A minibinder against a bacterial DUF1330 protein

The starting design is an 86-residue minibinder that lays a three-stranded sheet and a loop against a mostly helical face of its target, a bacterial DUF1330 domain-containing protein. Every structure and binding outcome described here comes from computation rather than experiment.

Target sequence: MTMYLIANIEVTDDAWVPGYAEHVHEIVHKHGGKYLSRSGNITTVEGEPSTASIIALLAFPSMEAIEAFASDPAYAEFGTARQAGSVSTFHVIDDSDAAGTIPYLPKGE

Starting binder sequence: GVDYREIYEAFLRKAKEEGEYRAKLKSKKGSIVITAVRKDGVVKIYASPISELFRLIPVDEKIMKELAKKYPEAFEVYLKKLKAEQ

The binder's sheet covers the target's Ser71 and Pro73, and the binder's Arg22 and Thr35 form hydrogen bonds in this patch. On either side, the binder's Lys24 and Lys39 make salt bridges to the target's Glu67 and Glu77, while the loop presents Leu53, Phe54 and Leu56 to a largely nonpolar surface. Each variant is made from, and compared with, the best design so far, which I call the baseline.

We begin on the binder's first strand with arginine 22 to tyrosine, which does essentially nothing to predicted binding. Arginine hydrogen-bonds to the target's Ser71 and to the backbone of Ala68 and Ser71. Tyrosine gives up those bonds but lies against Ser71 and Pro73, so the ring's contact may make up for them. The baseline stays.

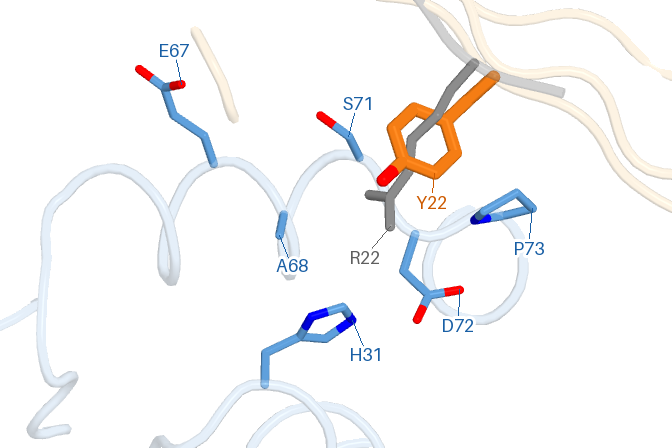
Arginine 22 to tyrosine near the target's Ala68, Ser71 and Pro73, with the old side chain gray, the new one orange and target residues blue. Each close-up shows one of several predicted models, with close polar atoms joined by dashes; some don't hold up in repeat predictions, and the text doesn't count them.

In the binder's loop, leucine 56 is changed to tryptophan, and the outcome is a steep decline in predicted binding. Leucine rests on the target's Tyr75, Ala76, Gly79 and Thr80, with a backbone hydrogen bond to Gln83. The variant cannot be placed reliably on the target, so I can only suspect that the indole is too bulky for this site. Leucine stays.

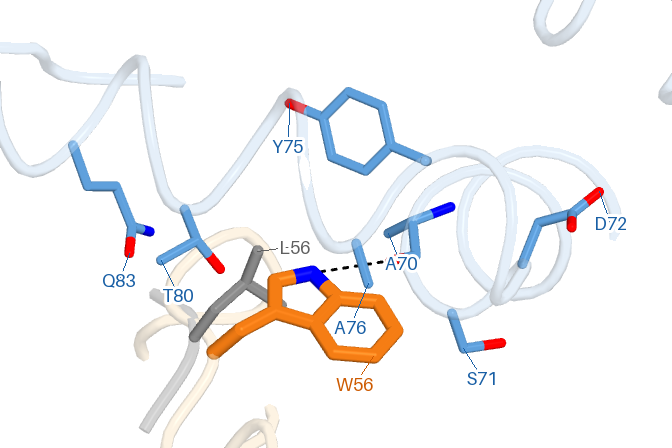
Leucine 56 to tryptophan, with the target's Tyr75, Ala76, Thr80 and Gln83.

For phenylalanine 54 to tyrosine, in the same loop, the computed verdict is much weaker binding. Phenylalanine sits in a pocket formed by the target's Leu5, Ile66, Phe69, Ala70, Tyr75 and Phe90, and its backbone hydrogen-bonds to Arg82. There is no trustworthy model of the tyrosine complex, but a hydroxyl would plausibly be crowded and short of partners in such an oily pocket. Phenylalanine is retained.

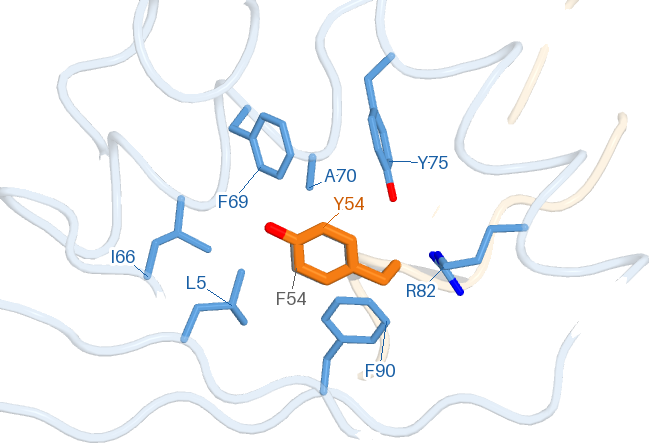
Phenylalanine 54 to tyrosine, with the target's Leu5, Ile66, Phe69, Tyr75 and Phe90.

Pairing arginine 22 to threonine with leucine 53 to valine reduces predicted binding. Threonine only grazes the target's Ser71 and Pro73 and makes none of arginine's hydrogen bonds. In the loop, leucine reaches the target's Ile66, Glu67 and Ala70, whereas valine reaches only Ala70. Both shorter side chains give up contact, so either could be responsible, and neither is kept.

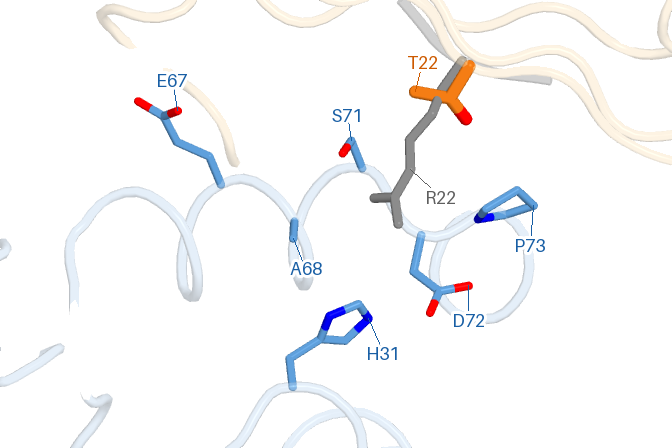
Arginine 22 to threonine, with the target's Ala68, Ser71 and Pro73.

Two loop substitutions come together, phenylalanine 54 to leucine and leucine 56 to glycine, and the result is a large drop in expected binding. No dependable binding mode emerges. Leucine would presumably fill the aromatic pocket less well, while glycine removes the side chain that covers the target's Ala76 and Thr80 and may loosen the loop. Their effects cannot be separated, and the baseline stands.

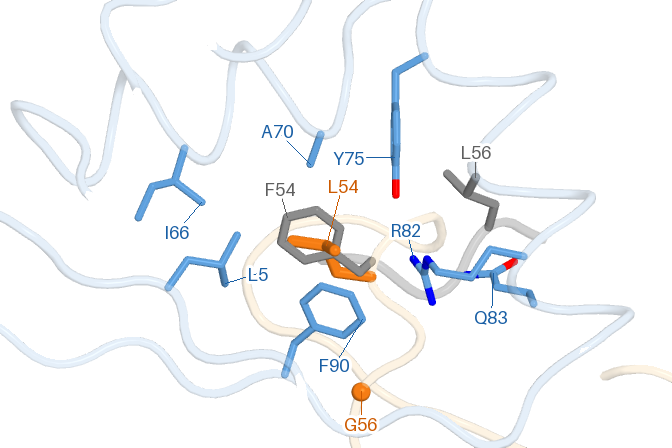
Phenylalanine 54 to leucine and leucine 56 to glycine, with the target's Leu5, Ile66, Tyr75, Gln83 and Phe90.

On the binder's third strand, serine 48 to isoleucine is judged to improve binding in the model. Serine has no consistent contact with the target, whereas isoleucine reaches Ser71. Nearby, the binder's Arg22 gains contact with the target's Asp72 and Pro73, though the binder's Thr35 loses Pro73. A larger, branched side chain suits a strand and probably fills spare room at the interface. This variant becomes the baseline.

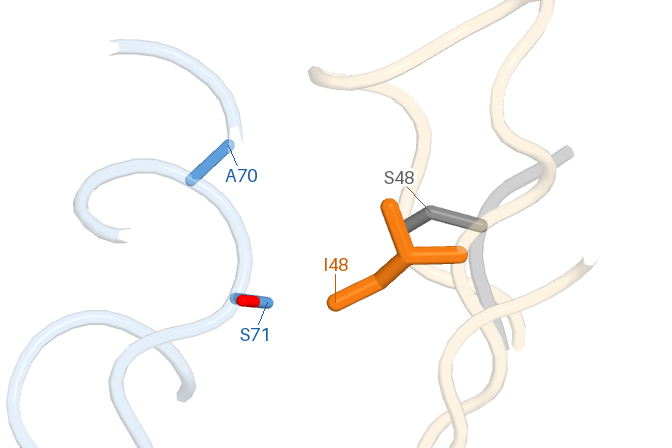
Serine 48 to isoleucine, with the target's Ala70 and Ser71.

Lysine 16 to glutamate, in the binder's first helix, leaves predicted binding about where it was. Neither side chain makes a lasting contact with the target, which probably explains why reversing the charge matters so little. Lysine stays.

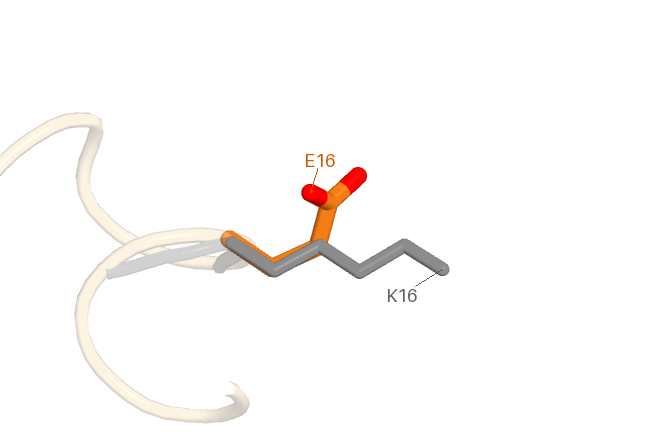
Lysine 16 to glutamate, with no target residue near enough to be drawn.

Leucine 56 is changed to tryptophan again, now alongside Ile48, and the outcome is a decline in predicted binding. Tryptophan keeps the backbone bond to the target's Gln83, adds a hydrogen bond to the backbone of Ala70 and touches Ser71 and Tyr75, but it leaves Gly79. Meanwhile the binder's Thr35 loses its bond to the target's Ser71, and the binder's Tyr46 comes off Ala76. The ring seems to win its contacts at its neighbors' expense, and it is not adopted.

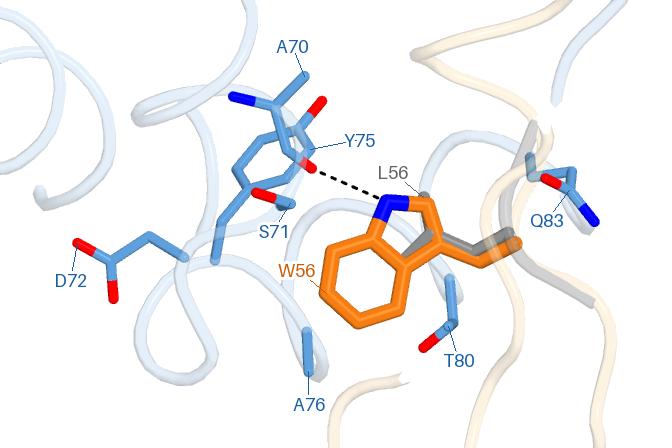
Leucine 56 to tryptophan, with the target's Ala70, Ser71, Tyr75, Ala76 and Gln83.

The computed verdict on arginine 22 to glutamine is weaker binding. Glutamine holds on to the target's Ser71 backbone but loses arginine's other hydrogen bonds and its close fit along Ser71, Asp72 and Pro73. The binder's Thr35 also loses its bond to Ser71. Glutamine may simply be too small to cover this patch, so arginine remains.

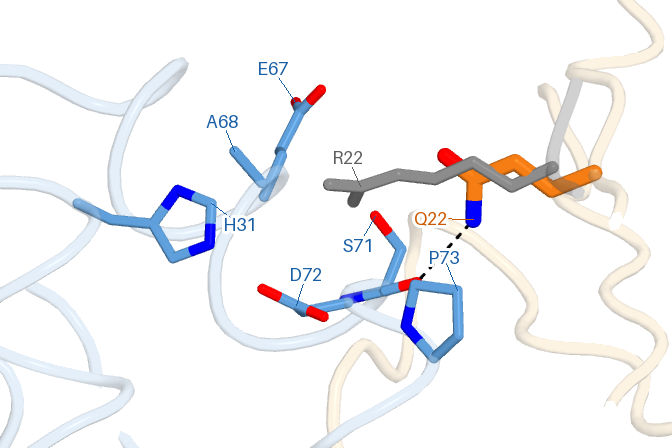
Arginine 22 to glutamine, with the target's Ala68, Ser71, Asp72 and Pro73.

Arginine 22 to lysine makes essentially no difference to predicted binding. Lysine lacks the bonds to the target's backbone, but it still hydrogen-bonds to Ser71 and lies against it. Taken with tyrosine and glutamine, this suggests that a side chain large enough to rest on Ser71 matters more than any particular hydrogen bond. The baseline keeps arginine.

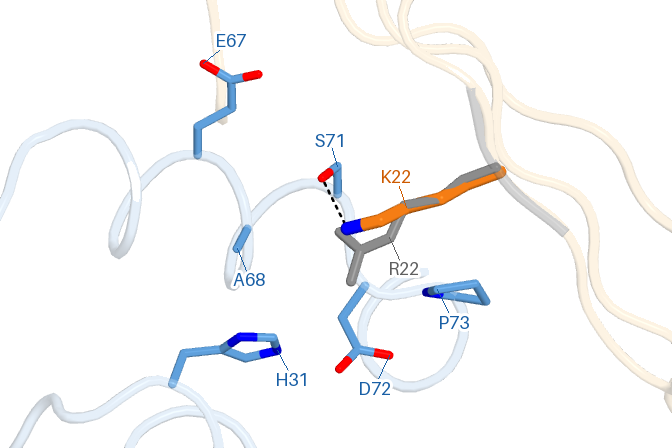
Arginine 22 to lysine, with the target's Ala68, Ser71 and Asp72.

On the binder's second strand, valine 33 is changed to isoleucine, and the outcome is an improvement in predicted binding. Valine touches the target's Ser71, and isoleucine keeps that contact while extending to Glu67, which the binder's Ile50 no longer touches. The extra carbon probably tightens the fit while preserving the branched shape that strands favor. Ile33 joins Ile48 in the baseline.

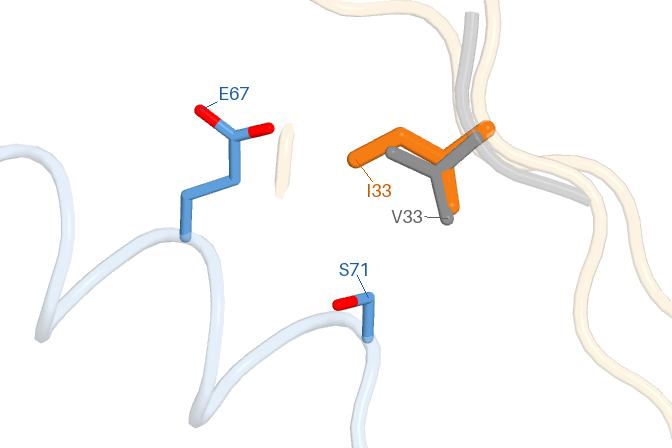
Valine 33 to isoleucine, with the target's Glu67 and Ser71.

With both isoleucines in place, the verdict on leucine 56 to tryptophan is weaker predicted binding. The indole again bonds to the target's Ala70 backbone and trades Gly79 for Ser71 and Tyr75. The binder's Arg22 gains contact with the target's Ala68, but the binder's Tyr46 once more loses Ala76. A penalty in three backgrounds suggests that the ring itself fits poorly, and leucine stays.

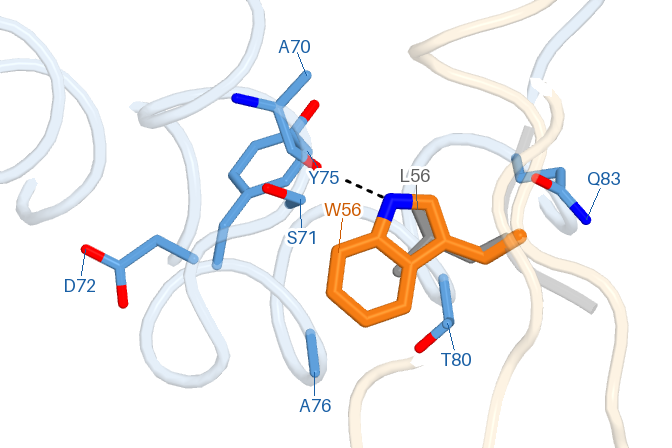
Leucine 56 to tryptophan, with the target's Ala70, Ser71, Ala76, Thr80 and Gln83.

Next door in the loop, arginine 55 to glutamate reduces expected binding. Both side chains merely brush the target's Gln83, so the contacts do not explain the result. The target is acidic overall, and longer-range repulsion is one possibility. Arginine is retained.

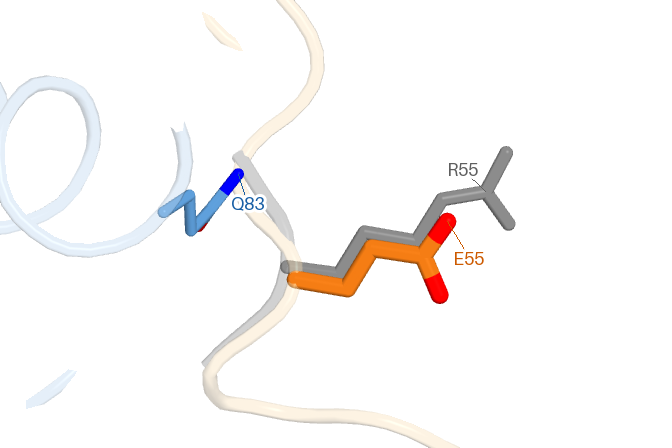
Arginine 55 to glutamate, with the target's Gln83.

Isoleucine 7 is changed to valine together with threonine 35 to valine, and the outcome is an improvement in predicted binding. Position 7, in the binder's first helix, has no regular target contact with either side chain. On the second strand, Val35 trades threonine's hydrogen bond to the target's Ser71 backbone for nonpolar contact with Ser71 and Pro73. That makes position 35 the likelier contributor, although neither substitution is tested alone. Both enter the baseline.

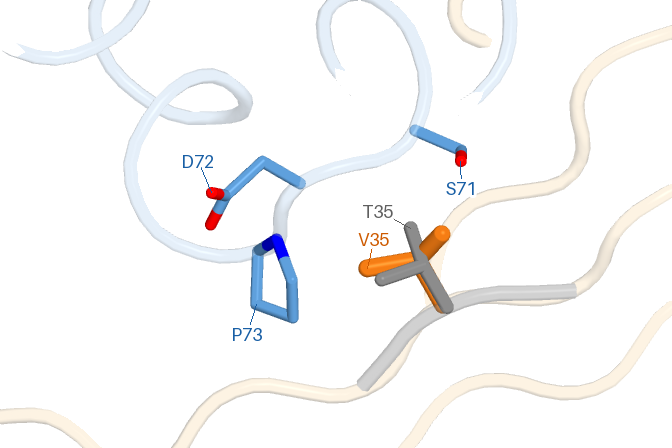
Threonine 35 to valine, with the target's Ser71, Asp72 and Pro73.

For leucine 56 to proline, the computed verdict is far weaker binding. Proline loses the backbone bond to the target's Gln83 and the contacts with Tyr75, Ala76 and Gly79, only skimming Thr80 and Gln83. The binder's Leu53 gains contact with the target's Ile66 and Ala70, but the binder's Val35 lifts off Ser71 and Pro73. Proline is short, rigid and has no amide hydrogen, so it likely reshapes the loop and unsettles the sheet's fit. Leucine stays.

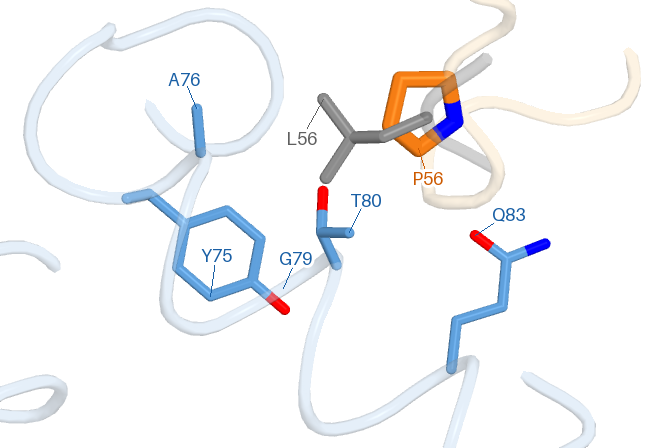
Leucine 56 to proline, with the target's Tyr75, Ala76, Gly79, Thr80 and Gln83.

On the first strand, tyrosine 21 to arginine combined with lysine 24 to arginine sharply reduces predicted binding. The binder shifts on the target, and position 21 goes from glancing contact with the target's Pro73 to glancing contact with the target's Glu22. Arg24 does not keep lysine's salt bridge to Glu67, and the binder's Arg22 loses Pro73. Either substitution could be behind the shift, and neither is carried forward.

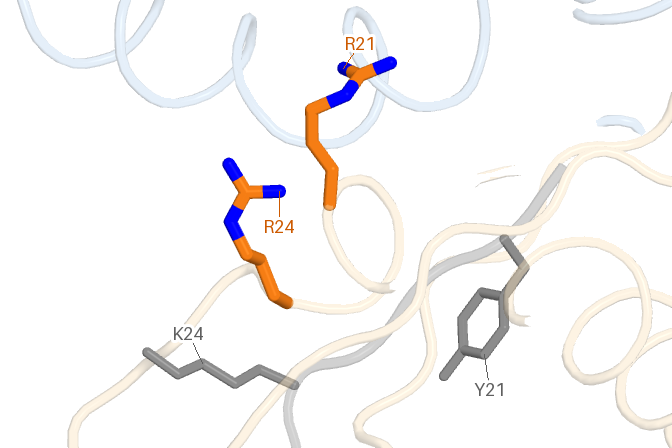
Tyrosine 21 to arginine and lysine 24 to arginine, with the old binder laid onto the new pose and no target residue near enough to be drawn.

The best design overall carries serine 48 to isoleucine, valine 33 to isoleucine, isoleucine 7 to valine and threonine 35 to valine. Its interface is modelled with confidence, and it is predicted to bind far better than the starting design.

Final binder sequence: GVDYREVYEAFLRKAKEEGEYRAKLKSKKGSIIIVAVRKDGVVKIYAIPISELFRLIPVDEKIMKELAKKYPEAFEVYLKKLKAEQ

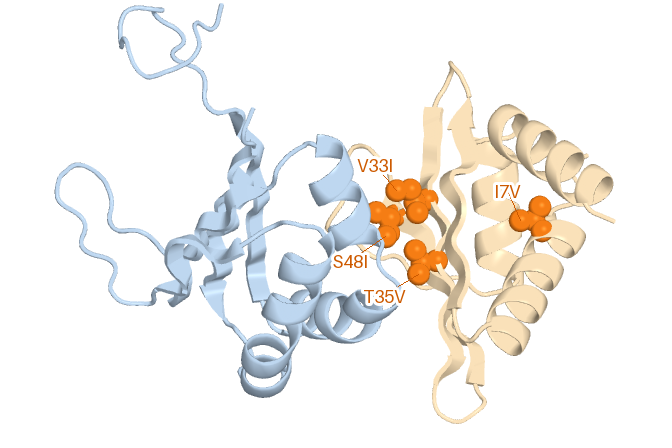
The whole final complex, with the target pale blue, the binder pale orange and the side chains that differ from the start as orange spheres.

Against this target, the predictions favor a loop with phenylalanine at binder position 54, filling the pocket lined by the target's Leu5, Ile66, Phe69 and Phe90, and leucine at 56, lying across Ala76, Gly79 and Thr80. They disfavor tyrosine at 54, tryptophan or proline at 56, shrinking both together, and glutamate at 55. On the sheet, they favor branched nonpolar side chains over the target's Ser71 and Pro73: isoleucine at binder positions 33 and 48 and, less certainly, valine at 35. Position 22 appears to need a long or large side chain against Ser71, with arginine, lysine and tyrosine comparable and glutamine poorer. The best model also retains the binder's Tyr46 on the target's Ala76 and Thr80, and salt bridges from the binder's Lys24 and Lys39 to the target's Glu67 and Glu77, though none of these is tested alone.